Interviewer: What surface does this minibinder cover on its target, a bacterial SufD family Fe-S cluster assembly protein?

Target sequence: MQKNILPYEIIESVRLVGFDVDNMLKKETPKFFLNYNKIAKIKEVEGLILAGKETENGVIADFIVRPGKKIDVPVHLCFGVTKEEGLQEIIPRFIIEDGAKVFALACCSFPKARNLTHKMQAEVILGKNAVFLYEERHYHGEMGGAKVFPKFRVHVGERSFFQSVFSLTKGSVGFLSIEVEAYAHAGAKVEIINKAYGRKKTDRIRIKDAVFLEGEGARGLVKLRAAASQGGDVVMVGITEANAPEATGHVDCKEIIKGEGSTARAIPIVRVVDENARITHEASVGKVNQKQLDTLMSRGLTEEEAVDMIVQGML

Starting binder: DDDILDILRNHFDDPQDTYEFFFGDDIDLSELIEPILEKPDGSLEELKDELAFAFRKKYIDQI

A model of the two together, with the target as the first chain:
Amino acid sequence: MQKNILPYEIIESVRLVGFDVDNMLKKETPKFFLNYNKIAKIKEVEGLILAGKETENGVIADFIVRPGKKIDVPVHLCFGVTKEEGLQEIIPRFIIEDGAKVFALACCSFPKARNLTHKMQAEVILGKNAVFLYEERHYHGEMGGAKVFPKFRVHVGERSFFQSVFSLTKGSVGFLSIEVEAYAHAGAKVEIINKAYGRKKTDRIRIKDAVFLEGEGARGLVKLRAAASQGGDVVMVGITEANAPEATGHVDCKEIIKGEGSTARAIPIVRVVDENARITHEASVGKVNQKQLDTLMSRGLTEEEAVDMIVQGML
Amino acid sequence: DDDILDILRNHFDDPQDTYEFFFGDDIDLSELIEPILEKPDGSLEELKDELAFAFRKKYIDQI
Repeated sequence: MQKNILPYEIIESVRLVGFDVDNMLKKETPKFFLNYNKIAKIKEVEGLILAGKETENGVIADFIVRPGKKIDVPVHLCFGVTKEEGLQEIIPRFIIEDGAKVFALACCSFPKARNLTHKMQAEVILGKNAVFLYEERHYHGEMGGAKVFPKFRVHVGERSFFQSVFSLTKGSVGFLSIEVEAYAHAGAKVEIINKAYGRKKTDRIRIKDAVFLEGEGARGLVKLRAAASQGGDVVMVGITEANAPEATGHVDCKEIIKGEGSTARAIPIVRVVDENARITHEASVGKVNQKQLDTLMSRGLTEEEAVDMIVQGML
Repeated sequence: DDDILDILRNHFDDPQDTYEFFFGDDIDLSELIEPILEKPDGSLEELKDELAFAFRKKYIDQI
């Protein structure tokens, strides 16, 4: 039993965003837990190195999977802060060596943020024939006091597969600014999915994903899901550039907007530099169905509750 | 059952399209879903997480 590994508020944040807390807390589950600048738990398995160094304002971390190792269970990362104010800076380096394969589930939570800045500067390096699947879910509390700046620089080696899924769909946002730069080498596959929902006048979301298809036959898929209601402001930009023969990209954008003052934009930017490369894109705008809204409100929900339920179902 | 499949597909942001884009084939979703549905006490959230893991394992096995 691992008593008092994480504060109750952080554990409840993990539950709120839909991860399996009971499995996360099992002794045998590989994990890296921290609160602000204190490492709460590290559990390794064969072939997986998890290391961290506590700093004044955060943690410098390594996440390394040895060559040829396949980690057969998800690795759980919990990077949270229970402080109300201050600066947290996390500097993780993910190294997925040749032939290594791993899946990670990360929760970043700031449940008590009133004036808290979180910065993450991540470097992600996949060798050859490697697979790294990464899902990150956020909870920024309910007060709008978080300012969150994740930045990822990703190198995807030959014939490797990198997938990143980001979600911030529960609670308040405050300010969120994500930047991702991903470089795909020959035969590499990159998928980036961003889902974010701003539902307050003070919610501001800015996401920029850039995928550079640098090697022959590289493939990139960017999916942007931007939602706003009640004055929220969401802008997502998906850039895909194809610089090699047979490179193939696709950018899929969906926007969901409800209420005056609400802005949700998902903008594809495509650059085909090589004559034998191809990038396509598509975009759609979802509207909150008035009949569904009326039905939910007739059942006792407020308009805000009904809109939220419908938008959550669309994401 | 069809409602469960629709929910799972919506939560995975169209995994059929993803798999076809990268590998040129369709995923046999019934093979992923049947073992999950045979569990006696799974909640919807547990089914979603298990399907997400099973779907992602297909990527791992393909490489």

Designer: Mostly a stretch of strands, where hydrophobic side chains lie among charged ones, plus neighboring loops. The binder meets it with its first and third helices. All structures and outcomes here are computed predictions, not experimental findings.

Interviewer: Is changing the binder's phenylalanine 21 to aspartate and lysine 57 to glutamate an upgrade?

Designer: No, a predicted downgrade. In the parent, our best design so far, Phe21 lies against the target's Arg219, Gly220, Leu221 and Thr248 through His250. Glycines leave room for a ring, which a small carboxylate would replace poorly. Removing Lys57's charge from near target Lys70 sounds helpful, but this variant has no reliable placement, so the effects can't be separated.

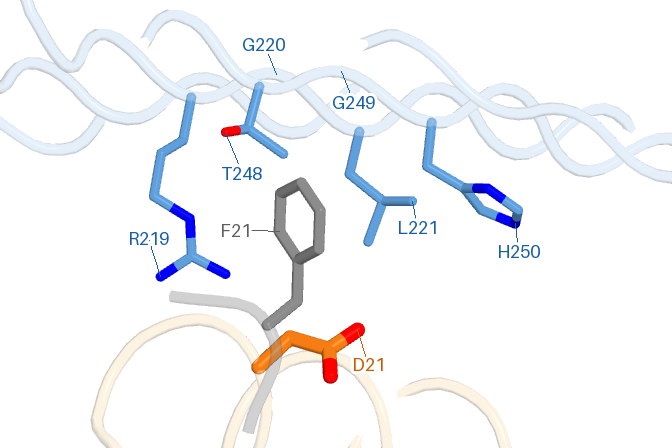
Phenylalanine 21 to aspartate near target Arg219, Leu221 and His250, with the old side chain gray, the new orange and target residues blue. Only one of the repeated predictions is pictured each time, with dashes for its possible hydrogen bonds; the text follows the consensus of the predictions, so the two can differ.

Interviewer: Should glutamate 45 to glutamine, with isoleucine 60 to methionine, go into affinity maturation?

Designer: Yes; the pair is predicted to boost binding and joins the parent. In helix 3, Met60 keeps isoleucine's contacts with target Lys70, Lys101 and Leu133 and adds Val102, perhaps because it is longer and more flexible. Position 45 makes no consistent contact either way, though neither mutation is isolated.

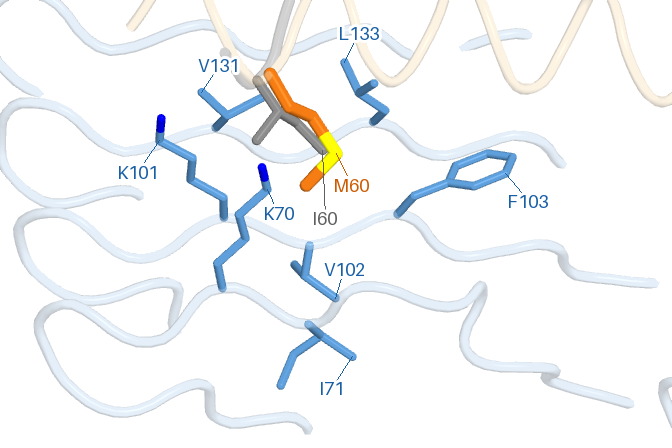
Isoleucine 60 to methionine among target Lys70, Lys101, Val102 and Leu133.

Interviewer: Would you expect tyrosine 59 to lysine and isoleucine 63 to methionine to help engagement?

Designer: No, they should hinder it. Lys59 gains a salt bridge to target Glu191 but loses tyrosine's contact with Leu133. At the binder's tip, Met63 trades target Asn129 for Ser160 and a backbone hydrogen bond to Lys101. Binder Asp14 and Thr18 also lose polar contacts, so the gains may not cover the costs.

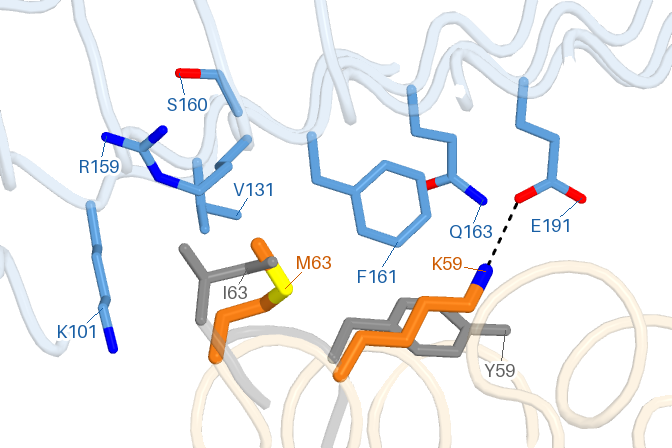
Tyrosine 59 to lysine and isoleucine 63 to methionine near target Val131, Phe161 and Glu191.

Interviewer: Is threonine 18 to serine, with isoleucine 63 to valine, an upgrade?

Designer: More of a sidegrade in the predictions, so the parent stays. In helix 1, Ser18 keeps a hydroxyl and the hydrogen bonds to target Glu191 and Lys223. The shorter Val63 retains target Val131, gives up Asn129 and Phe161, and gains a backbone hydrogen bond to Lys101.

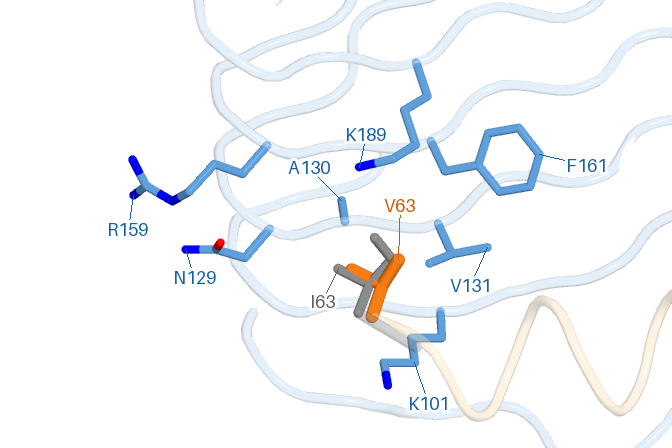
Isoleucine 63 to valine near target Lys101, Val131 and Phe161.

Interviewer: Do phenylalanine 21 to glutamate and phenylalanine 53 to leucine belong in the maturation round?

Designer: No; they are predicted to undermine binding badly. The variant has no dependable docked position. Binder Phe53 has no stable contact in this parent, so I suspect position 21, where a charged chain replaces the ring covering target Gly220 and Leu221.

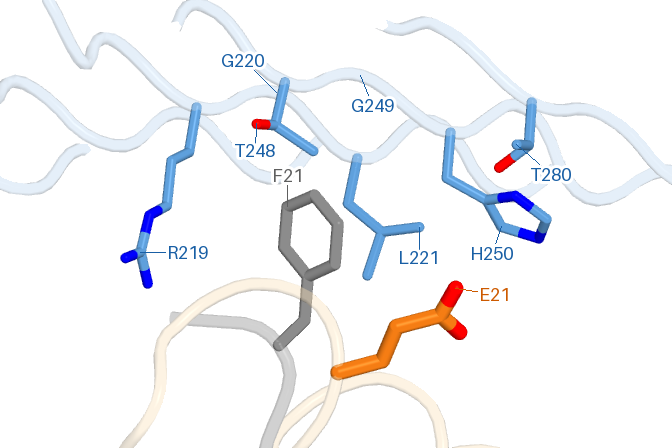
Phenylalanine 21 to glutamate near target Gly220, Leu221 and Gly249.

Interviewer: Should phenylalanine 21 to asparagine and isoleucine 63 to asparagine help engagement?

Designer: No, they should hinder it severely. Again the placement is uncertain. Asparagine is neutral, so the shared problem at 21 may be the missing ring rather than added charge. However, the hydrophobic side chain against target Val131 and Phe161 goes too.

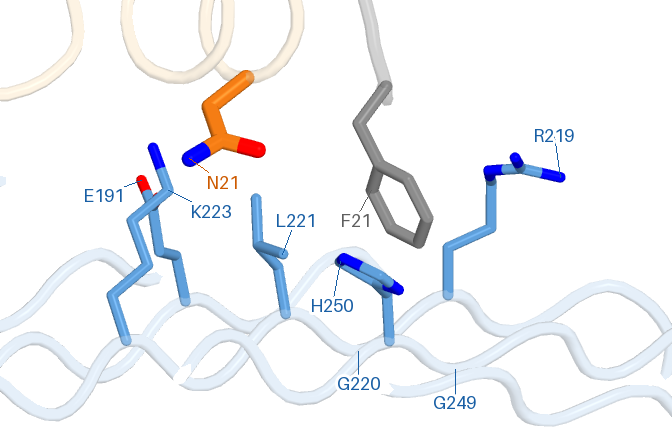
Phenylalanine 21 to asparagine, overlaid on the parent's pose, near target Arg219, Leu221 and His250.

Interviewer: Is methionine 60 to phenylalanine, with isoleucine 63 to tryptophan, an upgrade?

Designer: No, a modelled downgrade. Phe60 keeps target Leu133 and reaches Phe103, but loses Lys70, Lys101 and Val102. Trp63 takes over the backbone hydrogen bond to Lys101 while leaving Asn129 and Phe161. This corner may fit bulky rings poorly.

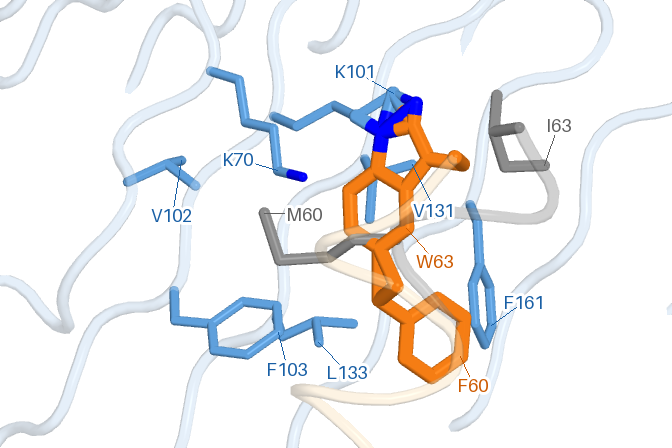
Methionine 60 to phenylalanine and isoleucine 63 to tryptophan near target Lys101, Phe103 and Val131.

Interviewer: Would you take glutamine 45 back to glutamate, and phenylalanine 53 to leucine, into maturation?

Designer: Optional; predicted binding seems unaffected, and the parent stands. Neither original residue has a lasting contact, and the replacements only graze target Gln312 and Phe103, respectively. In hindsight, this points to Met60 for the earlier gain and Glu21 for the large loss alongside Leu53.

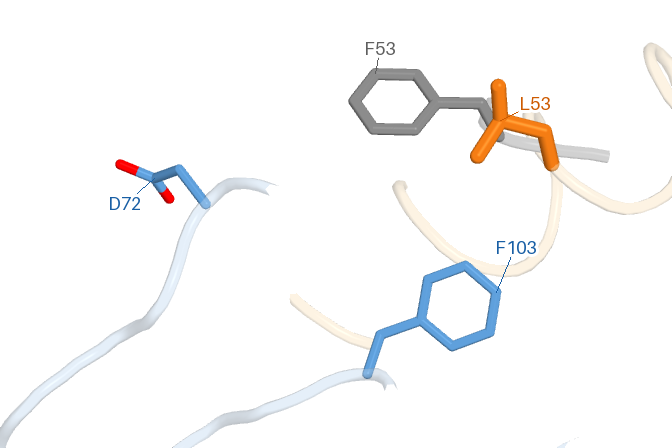
Phenylalanine 53 to leucine near target Asp72 and Phe103.

Interviewer: Do you expect aspartate 49 to asparagine and tyrosine 59 to isoleucine to aid engagement?

Designer: Yes, they should help, and both carry forward. Asp49 had no regular partner, whereas Asn49, whose amide can donate as well as accept, hydrogen-bonds to the target's Gly18 backbone and Arg137. Ile59 preserves the contacts with target Leu133 and Phe161, so a ring seems unnecessary there. Helix 1 gains contacts too, which leaves the credit unclear.

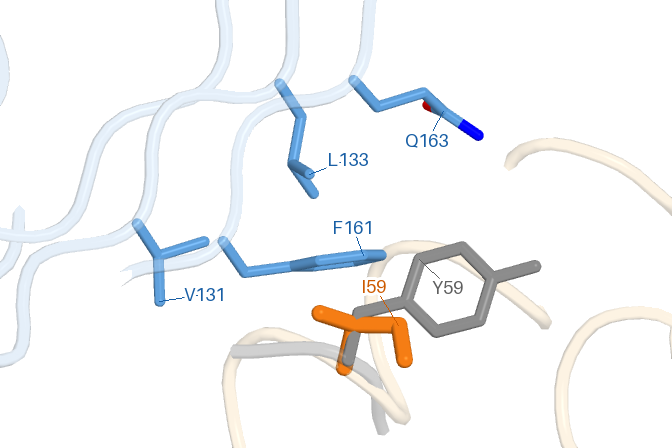
Tyrosine 59 to isoleucine beside target Leu133 and Phe161.

Interviewer: Are phenylalanine 12 to tyrosine, arginine 56 to lysine and isoleucine 59 to arginine an upgrade?

Designer: No, a computed downgrade. Tyr12 hydrogen-bonds to the target's Gly286 backbone but loses Leu315 and a backbone bond to Met314. Lys56 keeps the salt bridge to target Glu135 but drops arginine's hydrogen bond to Gln163. Arg59 keeps its hydrophobic neighbors and pairs with target Glu191, yet, as with lysine, that bridge comes without an overall gain.

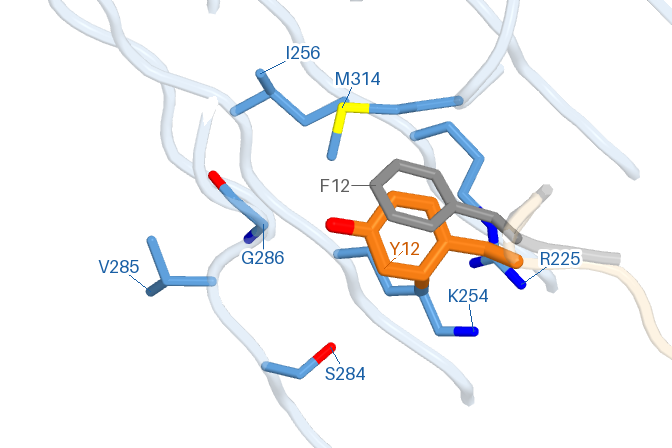
Phenylalanine 12 to tyrosine near target Arg225, Gly286 and Met314.

Interviewer: Should asparagine 10 to lysine, threonine 18 to serine and isoleucine 63 to valine enter maturation?

Designer: Yes; they are predicted to boost binding, giving a new parent. Lys10 gives up faint contacts with target Gln292 and Met314. Ser18 bonds to target Glu191 as well as Lys223, and Val63 keeps Val131 while exchanging Phe161 and Lys101 for Asn129. The pose shifts, and binder Asp14 regains a salt bridge to target Arg225. The serine and valine pair made no clear difference earlier, so Lys10 or the changed background may matter.

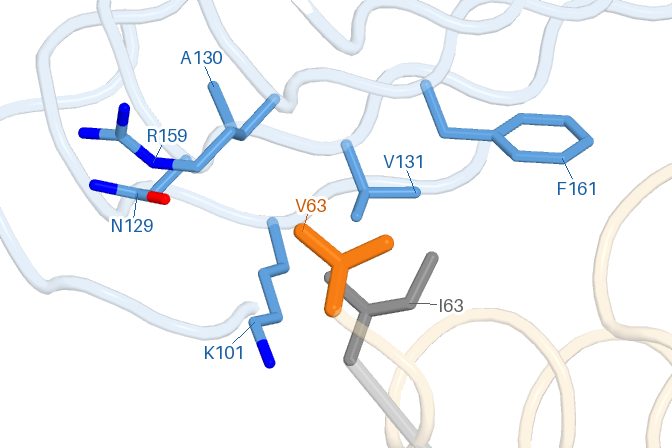
Isoleucine 63 to valine near target Asn129, Val131 and Phe161.

Interviewer: Would isoleucine 7 to glutamine and aspartate 14 to glutamate help engagement?

Designer: Yes, they should, and the parent takes both. Glu14 keeps the salt bridge to target Arg225 and the backbone bond to Lys223. It loses the Lys223 salt bridge but no longer sits close to target Asp252, so the longer chain may ease repulsion. Position 7 has no persistent contact, though an indirect effect is possible.

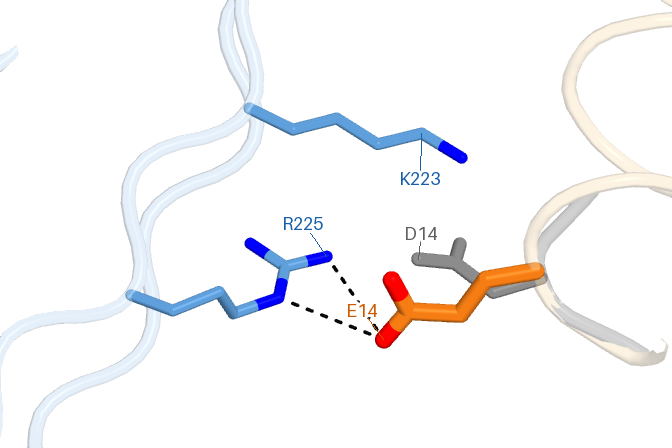
Aspartate 14 to glutamate beside target Lys223 and Arg225.

Interviewer: Is isoleucine 27 to valine, with phenylalanine 53 to tyrosine, an upgrade?

Designer: No, a predicted downgrade. Phe53 now rests against target Asp72, Val73, Pro74 and Phe103, and tyrosine keeps only Pro74 and Phe103. Its hydroxyl may suit this largely nonpolar spot poorly. Loop position 27 stays off the interface but could affect the binder's fold.

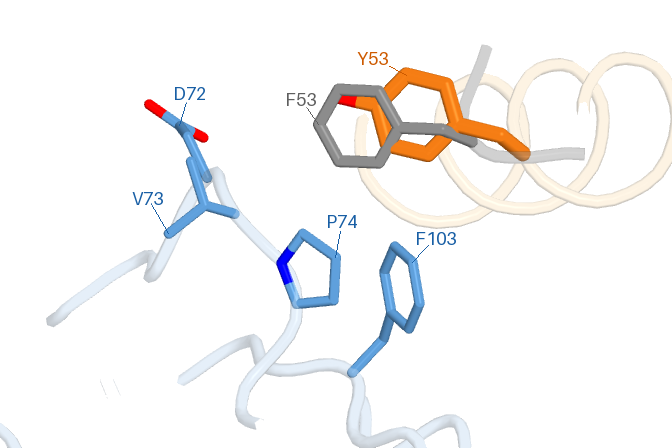
Phenylalanine 53 to tyrosine near target Asp72, Val73, Pro74 and Phe103.

Interviewer: Are glutamine 45 to tyrosine and arginine 56 to serine worth maturing?

Designer: No; they are predicted to undermine binding heavily. Tyr45 touches target Gly18, just as glutamine does. Ser56 keeps target Phe103 but loses Leu133 and the Glu135 salt bridge. That is the likelier cause, since arginine supplies both a long hydrocarbon stretch and a charged tip.

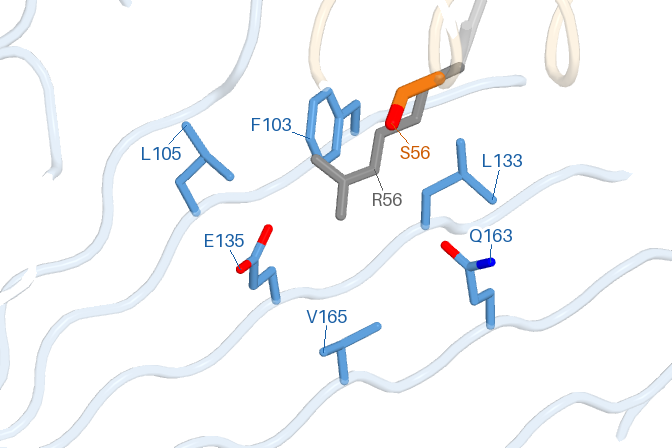
Arginine 56 to serine near target Phe103, Leu133 and Glu135.

Interviewer: Which design comes out best overall?

Designer: The parent that gained Gln7 and Glu14. It also carries Lys10, Ser18, Gln45, Asn49, Ile59, Met60 and Val63, and is predicted to bind far better than the start, with a confidently modelled interface.

Final binder: DDDILDQLRKHFDEPQDSYEFFFGDDIDLSELIEPILEKPDGSLQELKNELAFAFRKKIMDQV

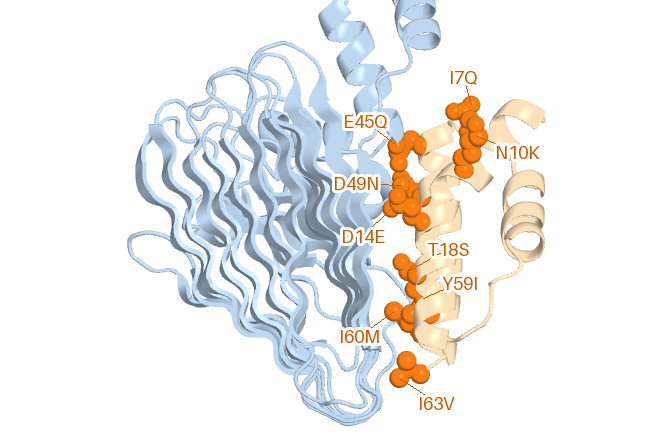
The final complex, with the target pale blue, the binder pale orange and side chains that differ from the start as orange spheres.

Interviewer: What does this target want from a binder?

Designer: In helix 1, the predictions favor phenylalanine at 21 over target Gly220 and Leu221, flanked by the never-mutated Phe22 and Phe23 near target Phe161 and Lys189. They favor a hydroxyl at 18 for target Glu191 and Lys223, and glutamate at 14 for Arg225.

Toward the other end, they favor an amide at 49, phenylalanine at 53 and arginine at 56 for target Glu135, then aliphatic side chains at 59, 60 and 63 along the target's Val131, Leu133 and Phe161 patch.

Although the mutations came in combinations, the predictions argue against polar residues at 21, tyrosine at 53, shortening 56, positive charge at 59 and bulky rings at 60 and 63 together.